# Interface substitutions in a nanobody designed against a PIN-family toxin

Target, a PIN-family toxin component of a toxin-antitoxin system from Cyanophyceae: MINNMPKVVIDTNVILSALFFTKKVAKPRQMWHENQVIPLISQVTVAELIQVLAYPKFSLTVQEQEDLLADYIPFCETVKMPKILPIIPSCRDVNDEPFLLLALVGNADYLITGDDDLLSLQNSFTCSIITVNQFLSLSD

Starting binder, a 116-residue nanobody (VHH): QLQLVESGGGLVQAGGSLRLSCTASGSSDIMGWFRQGPGKEREFVAVIRVSSGGTLYVDSVKGRFTISRDNAKNTLYLQMNSLKSEDTAVYYCAAARLHPSRYDYWGKGTRVTVSS

In silico complex, binder last:
Amino acid sequence: MINNMPKVVIDTNVILSALFFTKKVAKPRQMWHENQVIPLISQVTVAELIQVLAYPKFSLTVQEQEDLLADYIPFCETVKMPKILPIIPSCRDVNDEPFLLLALVGNADYLITGDDDLLSLQNSFTCSIITVNQFLSLSD
Amino acid sequence: QLQLVESGGGLVQAGGSLRLSCTASGSSDIMGWFRQGPGKEREFVAVIRVSSGGTLYVDSVKGRFTISRDNAKNTLYLQMNSLKSEDTAVYYCAAARLHPSRYDYWGKGTRVTVSS
């Protein structure tokens, strides 16, 4: 059968919002827990997720951070980033570049984000850049 | 069993404001709001870390919505300003406990309609 698990890049805030709640009604967490997608990660995007989970404002213990990571990372496919990076569309925020690079190098089917700066690039990027709600509507 | 009861939904004109409330029957580690618009899946809106007050918002509501909590009343709020028609949804209160294992609870929702 043709692979029905698309490869996706998920921005950090979408991942965070999905990790705090476990019930099926709290999509999109079930996307990777129910094998609906293959989330892609790189060293840079994982480092960002780890850093954000450690932010003092969340007051997460080390054990809580590890438990949340364990709920996501084992489902992910790691993409090794080349030393010579491909050309990507210009980003208003340089911190968005790792997600575009990961999507391109990993041959992602979708980049899932709520960030308007990334969404504005959808007509100039080969990977589909869509919101969580738009992605969930496709599996309808 | 943790029970969550939302209130404060209603009809409001675009550009207007509304404040949602959610009373919890017990403690939790994280509380949040989700919403489900017509013909859409339930989506994340905002979350607050109970112990620290740290927050996270979906990008579409940043600057317009404020999540907050009254610890004494064990009540979660969502202040919604500059409302748009796309904010029309049933809004659900959620609470999560992180220990000893992760578990979350959900309210039945309160309906918000934003008229143009």

The site centres on target Phe20 and Phe21. Binder Ile30 and Val47 rest against both rings, while Phe34, Ala94, Ala96 and Trp106 gather around target Phe21. Polar contacts border this hydrophobic patch, with binder Arg49, Arg102 and Asp104 hydrogen bonding to the target backbone.

All structures and effects on binding reported here come from computation, not experiment. Residues are numbered sequentially along each chain, without an antibody numbering scheme.

## Trial 1: Leu98 to Arg

For the Leu98 to Arg variant, predicted affinity falls sharply relative to the starting design. Binder Leu98 lies against target Glu64. Although arginine could in principle pair with that acid, the variant has no reliable modelled placement on the target. A nearby opposite charge appears insufficient to make this substitution favorable.

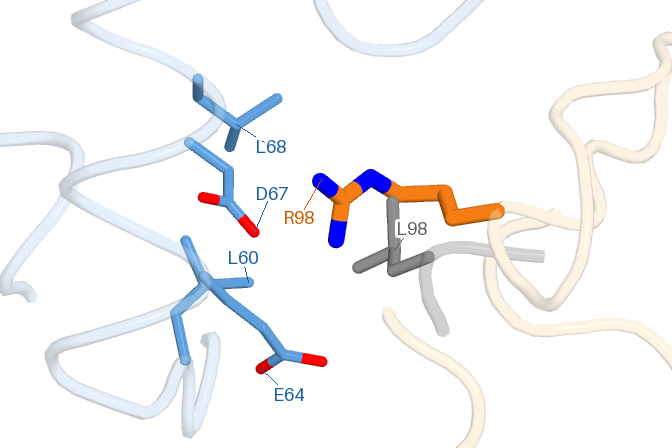
Binder Leu98 to Arg, with the old side chain in gray, the new one in orange, and target Leu60, Glu64, Asp67 and Leu68 in blue. In every panel, a dashed line is a polar contact in that particular model; the text follows the consensus of the predictions, so the two can differ.

## Trial 2: Gly54 to Ile and Arg102 to Gln

Introducing Gly54 to Ile and Arg102 to Gln greatly decreases predicted affinity. Binder Gly54 only grazes target Lys57, whereas Arg102 forms a salt bridge with target Asp71 and a hydrogen bond to the backbone of target Leu19. Shorter, neutral glutamine cannot form that bridge, but the variant's binding mode is uncertain and the two effects cannot be separated.

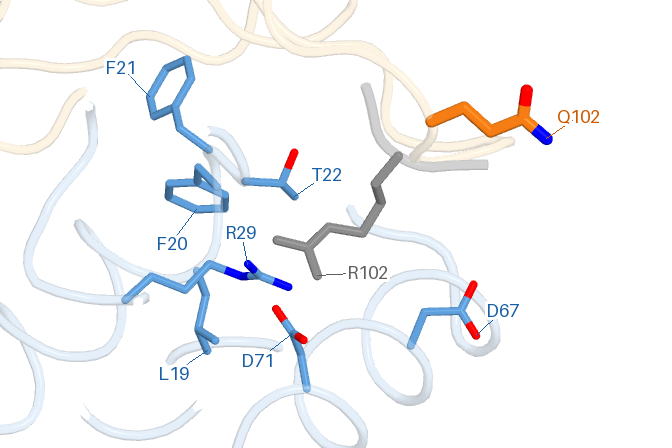
Binder Arg102 to Gln near target Leu19, Thr22, Arg29 and Asp71, with the variant overlaid on the earlier design's pose.

## Trial 3: Asp104 to Ile

For the Asp104 to Ile variant, we expect much weaker binding than for the best design so far. Binder Asp104 hydrogen bonds to the backbone of target Thr22 and Lys23 and to the Thr22 side chain. No dependable complex emerges with isoleucine, probably because its hydrocarbon side chain cannot accept these bonds.

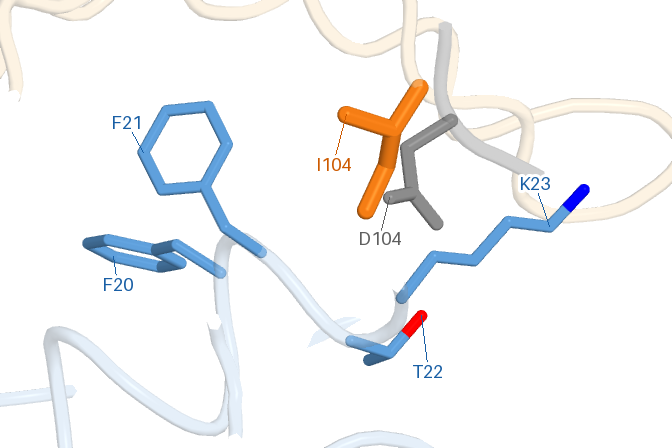
Binder Asp104 to Ile beside target Phe20, Phe21, Thr22 and Lys23.

## Trial 4: Arg102 to Phe

In the Arg102 to Phe variant, the modelled interaction is greatly weakened, and its geometry is unresolved. Phenylalanine keeps bulk but can replace neither the salt bridge to target Asp71 nor the hydrogen bond to target Leu19. This single substitution suggests that these contacts outweigh any repulsion between binder Arg102 and nearby target Arg29.

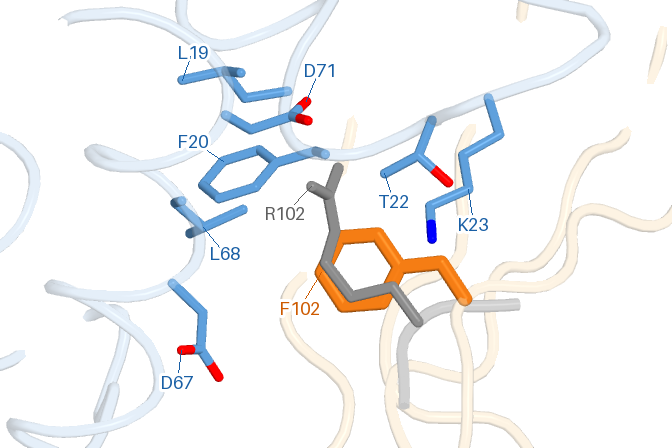
Binder Arg102 to Phe near target Leu19, Thr22, Leu68 and Asp71.

## Trial 5: Ser52 to Asn and Tyr103 to Asp

The sequence containing Ser52 to Asn and Tyr103 to Asp is predicted to bind more loosely. Binder Asn52 keeps serine's hydrogen bond to the backbone of target Lys57 and also reaches that of Pro56. Binder Asp103 forms a salt bridge with target Lys23, where tyrosine has no persistent contact.

Packing shifts elsewhere: binder Leu56 trades target Leu16 for Phe58, binder Phe34 trades target Ala26 for Val25, and binder Val47 loses target Phe20. The added polar contacts may fail to compensate for this rearrangement.

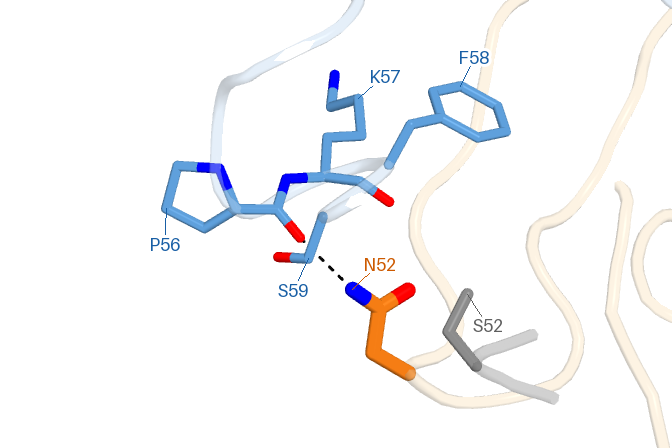
Binder Ser52 to Asn beside target Pro56, Lys57, Phe58 and Ser59.

## Trial 6: Gly32 to Ser

For the Gly32 to Ser variant, computed affinity falls steeply. Binder Gly32 hardly reaches target Phe21, while serine presses against it. At the same time, binder Val47 loses both target Phe20 and Phe21, and binder Phe34 loses target Ala26. Glycine probably leaves room for the Phe21 ring, so that even a small side chain disturbs its fit.

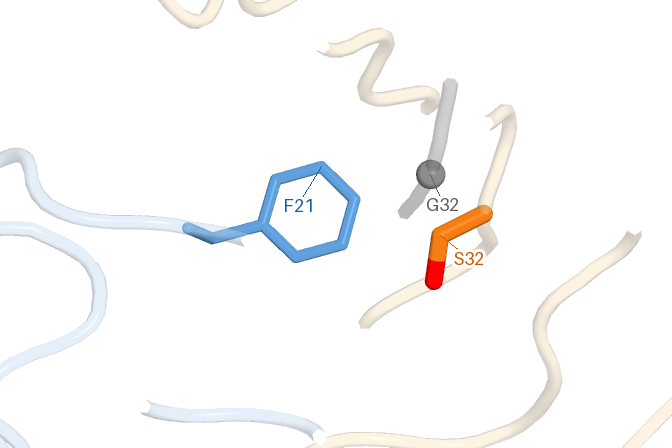
Binder Gly32 to Ser beside target Phe21.

## Trial 7: Arg49 to Ile and Arg102 to Tyr

Introducing Arg49 to Ile and Arg102 to Tyr strongly decreases predicted affinity. Binder Arg49 hydrogen bonds to the backbone of target Phe58 and Ser59 and pairs with target Glu64, none of which an isoleucine side chain can do. The charge facing target Asp71 is also removed. Either loss could contribute, and the new contacts cannot be reliably assigned.

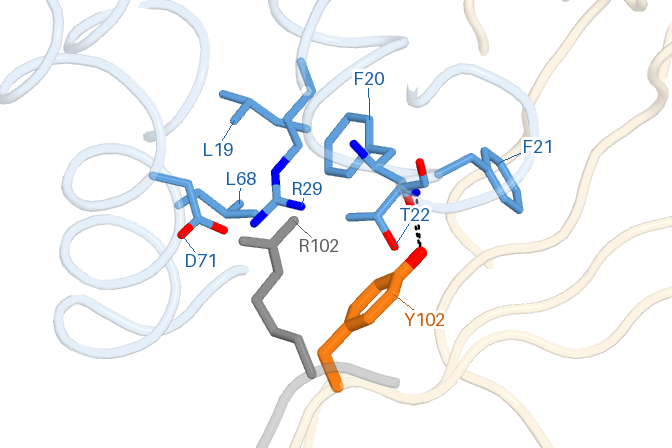
Binder Arg102 to Tyr near target Leu19, Arg29, Leu68 and Asp71.

## Trial 8: Leu56 to Trp and Ala94 to Tyr

With Leu56 to Trp and Ala94 to Tyr, we expect far weaker binding. Binder Leu56 sits against target Leu16 and Ser17, and binder Ala94 against target Phe21. Large rings may overfill either space, although the model offers no trustworthy arrangement in which to check this.

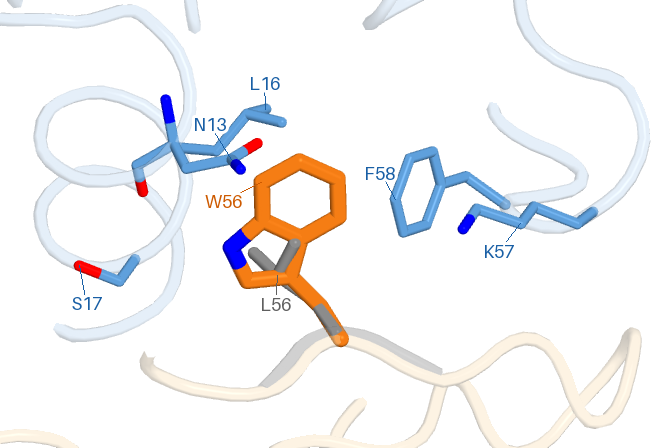
Binder Leu56 to Trp near target Asn13, Leu16, Ser17 and Phe58, with the variant overlaid on the earlier design's pose.

## Trial 9: Arg102 to Tyr

In the Arg102 to Tyr variant, the predicted interaction is severely weakened, with no well-defined complex. This substitution is therefore damaging even without its partner from trial 7. Tyrosine can donate a hydrogen bond, yet fares poorly like phenylalanine, suggesting that arginine's charge and flexible reach toward target Asp71 and Leu19 matter.

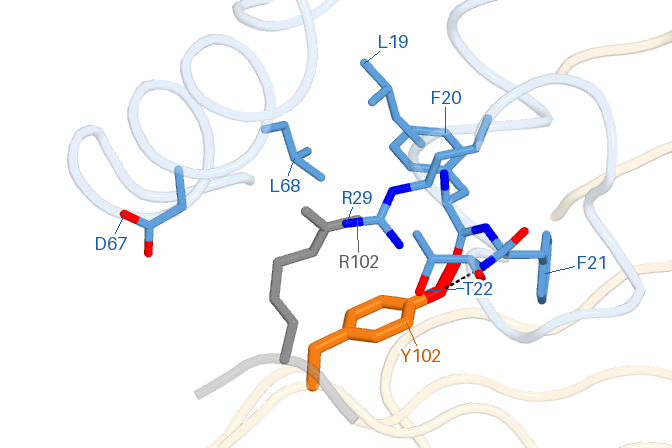
Binder Arg102 to Tyr near target Leu19, Thr22, Arg29 and Leu68.

## Trial 10: Tyr103 to Glu

The sequence containing Tyr103 to Glu is predicted to bind more tightly. Neither residue makes a lasting contact with the target, so direct contacts do not explain the gain. Longer-range attraction to target Lys23 is possible, though the acidic Asp103 in trial 5, combined with Asn52, brings no net benefit. This variant becomes the best design so far, and Glu103 is carried forward.

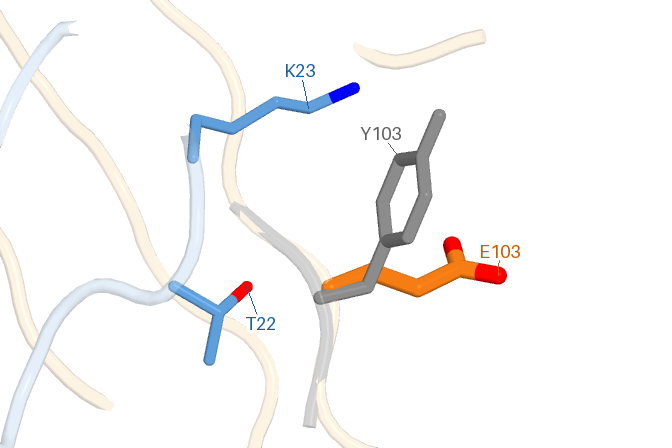
Binder Tyr103 to Glu near target Thr22 and Lys23.

## Trial 11: Arg49 to Phe and Leu56 to Ile

For the variant with Arg49 to Phe and Leu56 to Ile, predicted affinity falls far below that of the Glu103 design. Binder Phe49 contacts target Phe20 and Phe58 but gives up arginine's hydrogen bonds and salt bridge. Binder Ile56 keeps target Phe58 and exchanges Leu16 and Ser17 for Asn13, while binder Val47 loses target Phe20. The new packing apparently does not repay these losses, though neither substitution is tested alone.

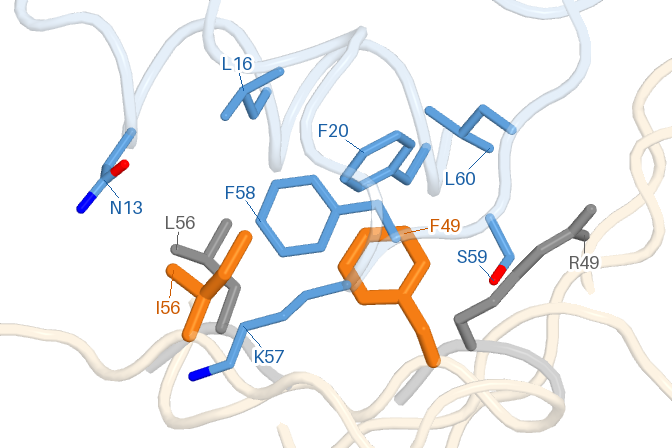
Binder Arg49 to Phe and Leu56 to Ile among target Asn13, Leu16, Phe20, Phe58 and Ser59.

## Trial 12: Asp104 to Glu

Introducing Asp104 to Glu greatly decreases computed affinity. Glutamate retains the hydrogen bonds to the backbone of target Thr22 and Lys23 and extends them to Lys24, but loses the bond to the Thr22 side chain. Since charge is conserved, the extra methylene probably spoils a close geometric fit. Together with trial 3, this suggests that both length and polarity matter here.

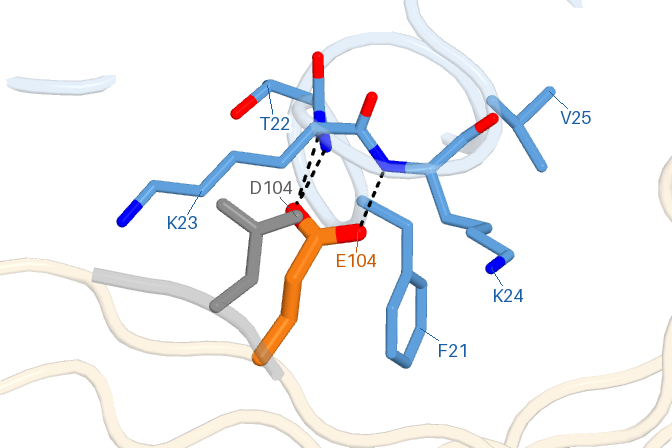
Binder Asp104 to Glu beside target Phe21, Thr22, Lys23 and Lys24.

## Trial 13: Ala96 to Leu and Arg102 to Tyr

With Ala96 to Leu and Arg102 to Tyr, we expect much weaker binding than for the best design so far. No credible bound arrangement emerges. Binder Ala96 touches target Phe21, which leucine might crowd, but Tyr102 is already harmful alone, so little can be concluded about position 96.

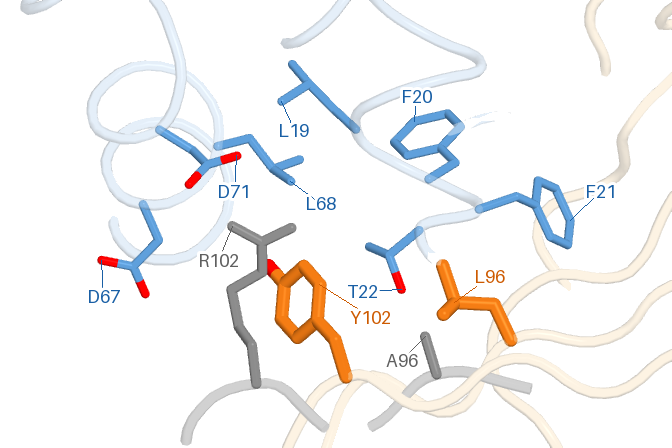
Binder Ala96 to Leu and Arg102 to Tyr near target Leu19, Phe20, Phe21 and Asp71.

## Trial 14: Val47 to Arg

In the Val47 to Arg variant, the computed interaction is greatly weakened, and the binder's placement is uncertain. Valine offers a compact nonpolar surface to target Phe20 and Phe21. Arginine would probably bury a long, charged side chain among these rings, at a high cost in lost hydration.

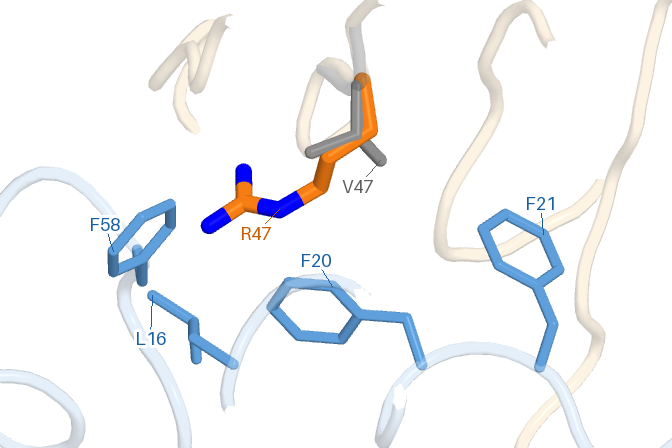
Binder Val47 to Arg near target Leu16, Phe20, Phe21 and Phe58, with the variant overlaid on the earlier design's pose.

## Trial 15: Ile30 to Val and Val47 to Pro

The sequence containing Ile30 to Val and Val47 to Pro is predicted to bind far more loosely. Binder Val30 preserves the contact with target Phe20, but Pro47 leaves target Phe20 and Phe21 for Phe58. Proline also lacks a backbone NH and can distort a strand. The contacts point toward position 47, although the paired trial cannot establish this.

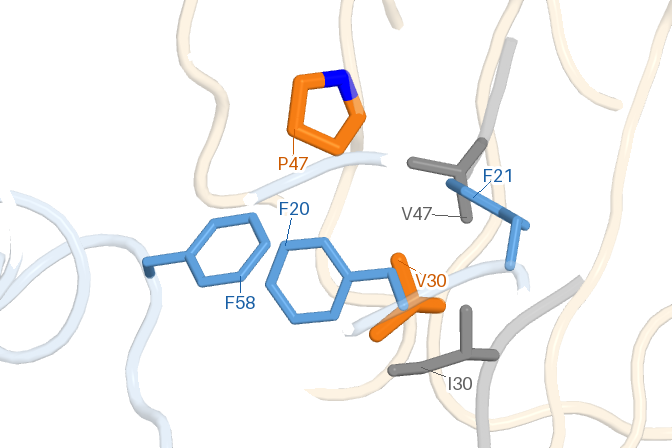
Binder Ile30 to Val and Val47 to Pro beside target Phe20, Phe21 and Phe58.

## Trial 16: Val47 to Ile and Gly54 to Tyr

For the variant with Val47 to Ile and Gly54 to Tyr, predicted affinity rises relative to the best design so far. Binder Ile47 keeps both target Phe20 and Phe21. Where glycine only brushes target Lys57, Tyr54 lies against target Tyr55, Lys57 and Phe58.

The broader packing plausibly outweighs the loss of some polar contacts, including the salt bridge from binder Arg49 to target Glu64. Neither substitution can be credited alone, and both are kept.

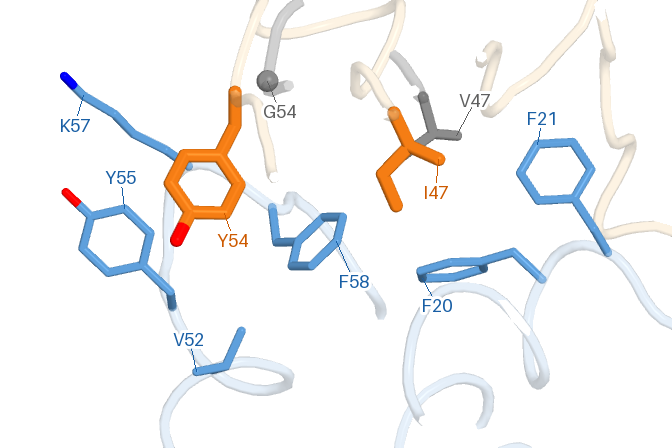
Binder Val47 to Ile and Gly54 to Tyr among target Phe20, Phe21, Tyr55, Lys57 and Phe58.

## The resulting design

The best design overall combines Val47 to Ile, Gly54 to Tyr and Tyr103 to Glu. Its predicted binding is far stronger than that of the starting design, and its interface is modelled with confidence.

Final sequence: QLQLVESGGGLVQAGGSLRLSCTASGSSDIMGWFRQGPGKEREFVAIIRVSSGYTLYVDSVKGRFTISRDNAKNTLYLQMNSLKSEDTAVYYCAAARLHPSREDYWGKGTRVTVSS

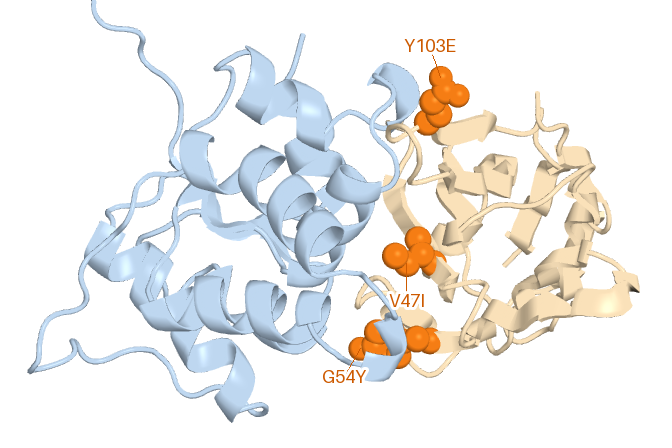
The whole final complex, with the target in pale blue, the binder in pale orange, and the substituted Ile47, Tyr54 and Glu103 side chains as orange spheres.

## What this target wants from a binder

The predictions favor a close hydrophobic fit around target Phe20 and Phe21. Binder Ile30, Phe34 and Trp106 line this pocket, with valine or isoleucine at 47, glycine at 32 leaving space, and alanines retained at 94 and 96.

Around the pocket, they favor precise polar contacts: binder Asp104 against target Thr22 and Lys23, and binder Arg102 against target Leu19 and Asp71. Binder Arg49 and Leu56 also appear worth keeping, though that evidence comes only from paired substitutions. The predicted gains come with glutamate at binder position 103, and with Tyr54 against target Tyr55, Lys57 and Phe58 in combination with binder Ile47.

The predictions disfavor arginine at binder positions 47 and 98, added bulk at 32, aromatic residues at 102, and a longer or nonpolar side chain at 104. Variants that gain new contacts while loosening the packing on target Phe20 and Phe21 are consistently predicted to bind more weakly.